The binder covered a mixed surface on a transcription factor zinc-finger domain-containing protein from Pseudomonadota. Cysteine-bearing loops and several acidic side chains lay beside a nonpolar patch of leucines and prolines, and the binder's fifth helix ran across both regions.

Target sequence: MLCPRCQQGDIAKAKIKATEQLIYICKECDATWFAFDHIGEVPFIDFGTYMLEIGLPPLLSELQVQD

Starting binder sequence: GPEEDLAMVEDFLRYAREHGVTEIMLLNGTEEVADIVTEELVKEMLEMVDAIPVSSETLRAKRDLRRGLLTVLWLLRERRRSQ

Predicted starting complex, target first:
């Protein structure tokens, strides 16, 4: 699925390793949604900003890409 | 246009270098360099990056700069917590 924010990247489903929370993230601009049906319908949050809010490192290595 | 947008990226990188942030952003800095880097400076720099227009030419640079600055912010907060 093409990212509706930057129109450059694909959206990946990923799990935050420390919390097991599922997110949908654009690999090119880091725009993040918390449900598939929110993409393009609900404002995104920046991945790194969100990780800082929950006290985790703002690193993509904190994610496990899901199928 | 794209030349002006790329020039904004270059100006930002020069600004970051002058304030000693570049080494930390590349994850090869030291805690001693971080003594002159404050959360307030990092937040101001995040605003500067976010002011660069998004385009196919600037997208990756903006993303990488933002990721680096957020990493610096996290490191500063971790240092405070360990003190």

All structures were predicted, and every judgement of binding was computed from them rather than measured. Each step altered the current lead, initially the starting design, and substitutions were carried forward only if they improved on it.

The first step, R60K, replaced an arginine that only grazed the target's Glu28. Predicted association was on par with that of the current lead. The lysine made no lasting contact, suggesting that this position contributed little in the starting design.

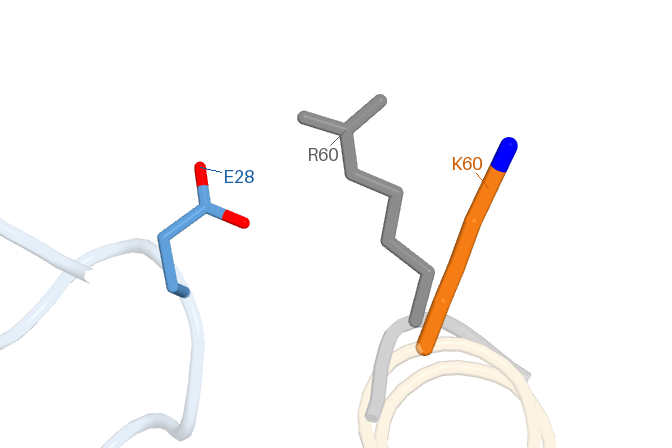
R60K beside target Glu28, with the old side chain in gray, the new one in orange and target residues in blue. Dashes in these pictures mark polar contacts in a single prediction; the discussion ignores those that don't recur across predictions.

R77Q changed an arginine farther along the helix that brushed the target's Leu52. Modelled binding was about equal to that of the current lead. Glutamine touched the same residue just as lightly, and the binder's Leu70 lost its contact there at no evident cost.

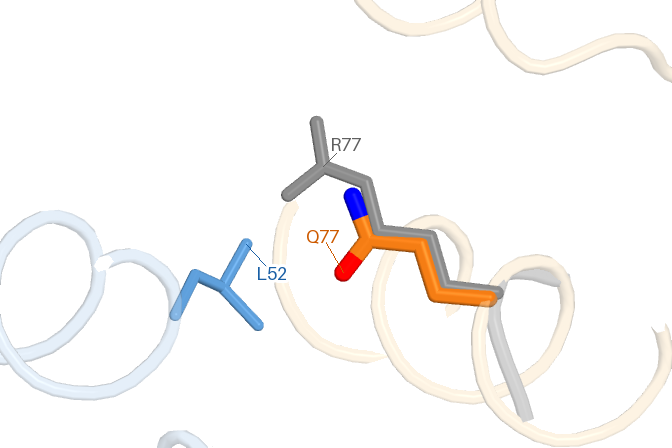
R77Q with target Leu52.

W74V replaced a tryptophan resting on the target's Leu52, Leu56, Pro57 and Pro58. The variant was expected to attach less firmly. Valine reached only Pro58, and the binder's Leu73 also left target Leu52, so a broad side chain was probably needed to cover this nonpolar patch.

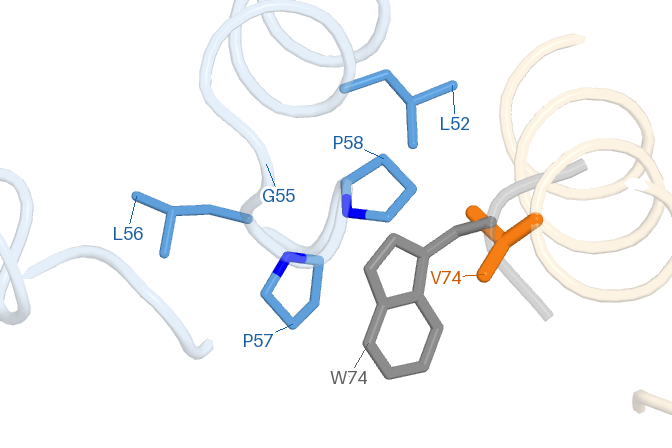
W74V with target Leu52, Leu56, Pro57 and Pro58.

D11E/L59V altered a first-helix aspartate with no stable target contact and a leucine lying against the target's Cys6 and Gln8. Predicted affinity increased, and the variant became the current lead. Binder Glu11 remained unengaged, while Val59 kept both contacts and added target Cys29. The binder's Val54 met target Cys6, and its Arg63 settled against target Asp30 while losing a salt bridge to Glu28. The smaller valine may have let the helix sit closer to the cysteine loops, although the two substitutions were not separated.

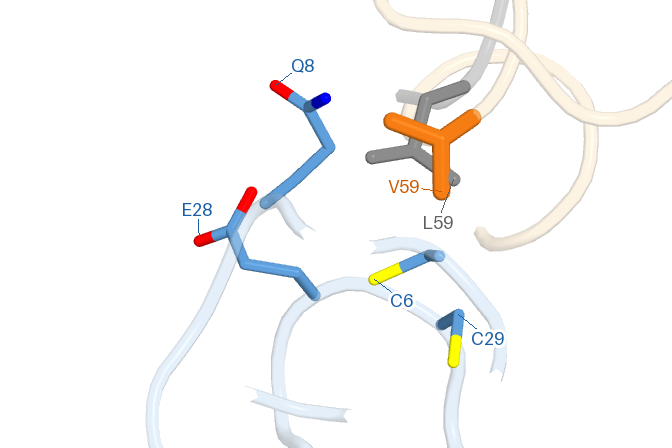
L59V with target Cys6, Gln8, Glu28 and Cys29.

V59L/R60L exchanged that valine together with its neighbouring arginine, which by then formed a salt bridge with target Glu28. Computed association was comparable to that of the current lead. Leucine at 59 kept the valine's partners, whereas leucine at 60 scarcely reached Glu28. The binder's Arg63 resumed its bridge to that glutamate, perhaps compensating.

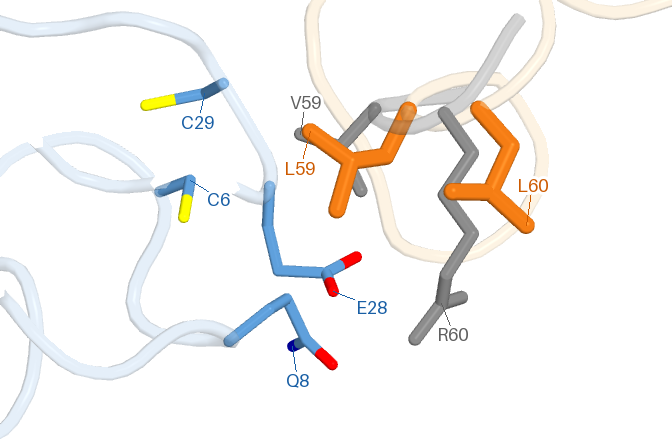
V59L/R60L with target Cys6, Gln8, Glu28 and Cys29.

V59I enlarged the valine facing the target's Cys6, Gln8 and Cys29. Predicted binding matched that of the current lead, so valine stayed. Isoleucine, likewise nonpolar and branched at the beta carbon, kept these contacts, and binder Arg63 again paired with target Glu28.

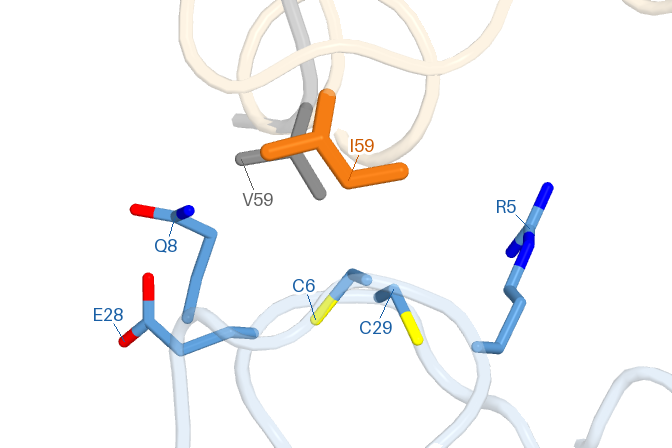
V59I with target Cys6, Gln8, Glu28 and Cys29.

R66W replaced an arginine that formed a salt bridge with the target's Asp46 and a hydrogen bond with its Thr49. The binder was predicted to attach far less firmly. No reliable arrangement of the complex emerged, leaving the new contacts unknown. A bulky, uncharged ring presumably could not stand in for arginine at this polar site.

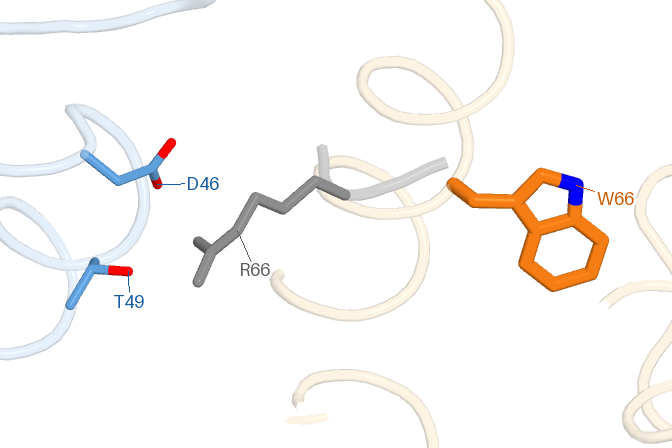
R66W laid onto the earlier design's pose, with target Asp46 and Thr49.

R67L removed an arginine that bridged to the target's Asp30, hydrogen-bonded to its Lys27 backbone and leaned on its Leu60. Modelled affinity rose, and the substitution joined the current lead. Leucine kept only the nonpolar contact, while binder Arg63 took over the bridge to Asp30 and binder Val59 reached target Glu28. Leucine probably suited its hydrophobic partner, with one arginine sufficing for the aspartate.

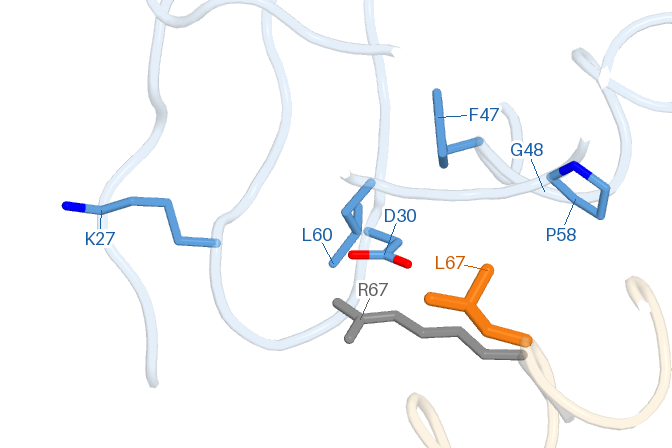
R67L with target Lys27, Asp30 and Leu60.

R63N shortened the arginine that now lay along the target's Glu28, Cys29 and Asp30, pairing with the aspartate and bonding to the Lys27 backbone. Association was strongly disfavored in the prediction. Asparagine hydrogen-bonded to Asp30 and the Glu28 backbone, and binder Thr71 met target Leu59, but these neutral contacts apparently could not replace the salt bridge.

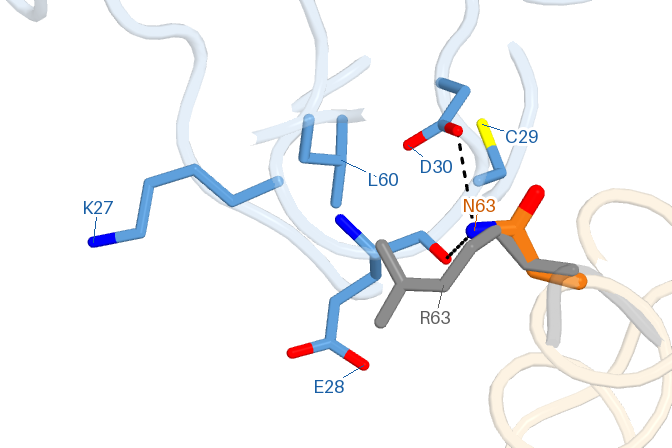
R63N with target Lys27, Glu28, Cys29 and Asp30.

T71K lengthened a threonine that only skimmed the target's Pro58 and Leu59. Computed binding was level with that of the current lead. Lysine rested against that leucine, but the contact was probably too peripheral to matter.

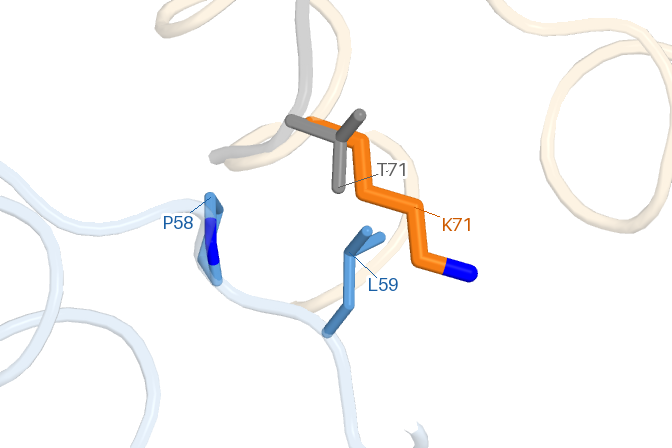
T71K with target Pro58 and Leu59.

R60Y/L70Q changed the arginine paired with target Glu28 and a leucine seated on the target's Gly48, Leu52 and Pro58. The variant was expected to hold much less firmly. Tyrosine hydrogen-bonded to Glu28, and glutamine kept the leucine's partners while bonding to target Asp46. The binder's Arg66 exchanged its bond to target Thr49 for one to the Cys29 backbone, approaching the like-charged target Arg5, and binder Leu67 left target Leu60. The lost charge pair and a polar amide on a nonpolar patch may both have contributed.

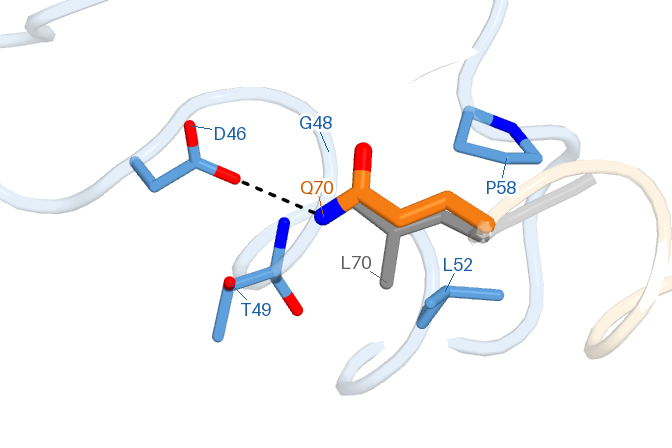
L70Q with target Asp46, Gly48, Thr49, Leu52 and Pro58.

L6I altered a first-helix leucine that had no persistent contact with the target. Predicted affinity fell sharply relative to the current lead. Isoleucine had none either, so the contacts did not explain the result, though beta branching might have disturbed the binder's own packing.

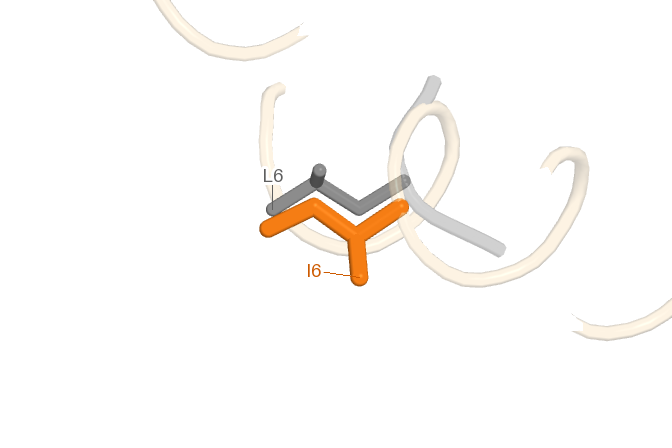
L6I, with no target residue close enough to be drawn.

L70M replaced only the leucine on the target's Gly48, Leu52 and Pro58. Modelled association was heavily disfavored relative to the current lead. Methionine kept these partners and added target Thr49, so no lost contact accounted for the decline. The site may have required leucine's compact, branched shape as well as its hydrophobicity.

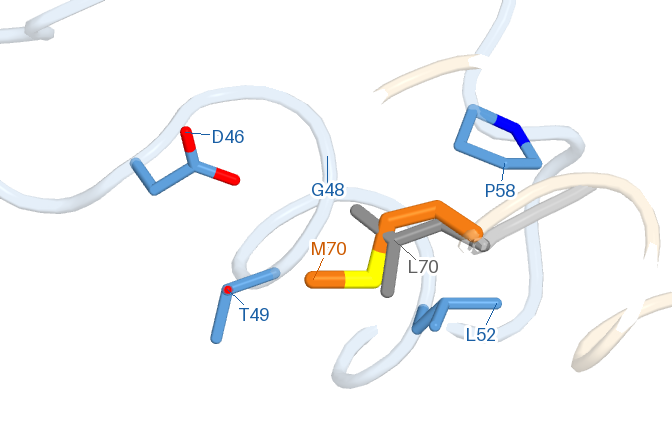
L70M with target Gly48, Thr49, Leu52 and Pro58.

V59L, this time alone, exchanged the valine touching the target's Cys6, Gln8, Glu28 and Cys29. Predicted binding was far worse than that of the current lead. Leucine touched the same residues, but binder Arg60 lost its bridge to Glu28 and binder Arg63 its contact with Cys29. Leucine may have been tolerated in V59L/R60L because Arg63 could then pair with the glutamate, whereas it now served target Asp30.

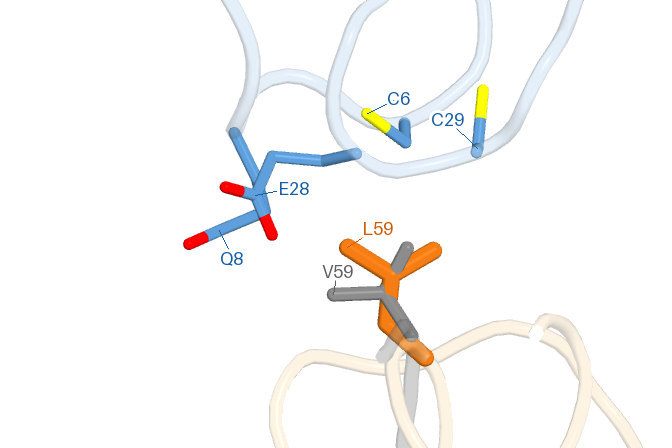
V59L with target Cys6, Gln8, Glu28 and Cys29.

R60I replaced the arginine bridging to target Glu28. The binder was predicted to attach less firmly. Isoleucine lay against the glutamate without balancing its charge, and binder Thr71 gained contact with target Leu59. Arginine at 60 had probably grown more important on becoming that glutamate's only salt-bridge partner.

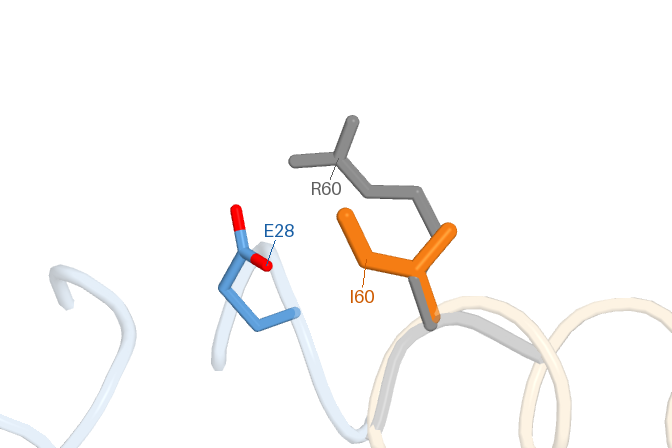
R60I with target Glu28.

I24E placed an acidic residue in the second helix, where isoleucine had made no stable target contact. Computed affinity increased, and the substitution was retained. Glutamate did not engage the target either, so any explanation, such as an effect on the binder's fold, remained speculative.

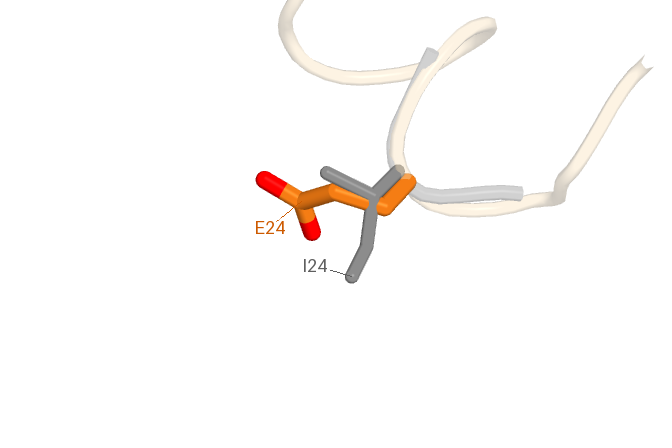
I24E, with no target residue near enough to be shown.

The best design thus carried D11E/I24E/L59V/R67L. Its predicted binding was far better than that of the start, and its interface was modelled with confidence.

Final binder sequence: GPEEDLAMVEEFLRYAREHGVTEEMLLNGTEEVADIVTEELVKEMLEMVDAIPVSSETVRAKRDLRLGLLTVLWLLRERRRSQ

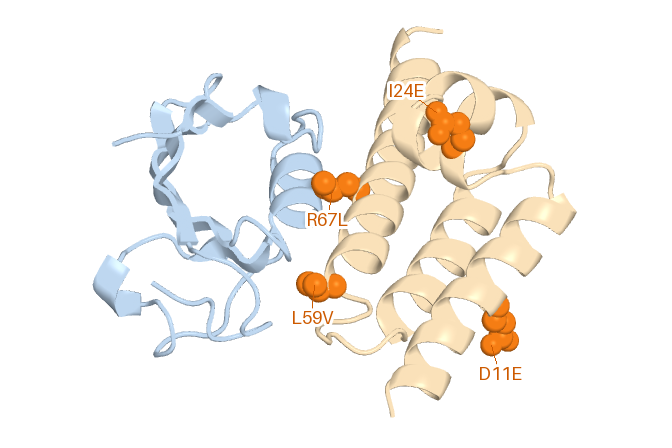
The final complex, with the target in pale blue, the binder in pale orange and side chains that differ from the start as orange spheres.

Taken together, the predictions favored a helix that met the target's acidic residues with arginines: binder Arg60 for Glu28, Arg63 for Asp30, and Arg66 for Asp46 and nearby Thr49. Around these they favored closely fitted nonpolar side chains, namely a small beta-branched residue at binder position 59 against the cysteine loops, leucine at 67 against target Leu60, and leucine at 70 and tryptophan at 74 over the leucine and proline patch. Away from the interface, they preferred leucine at binder position 6 and glutamate at 24, while the substitutions at 71 and 77 made little difference. They weighed against removing an acidic residue's only charged partner, shrinking the tryptophan, or making position 70 more flexible or, less certainly, polar, even when the replacement added contacts.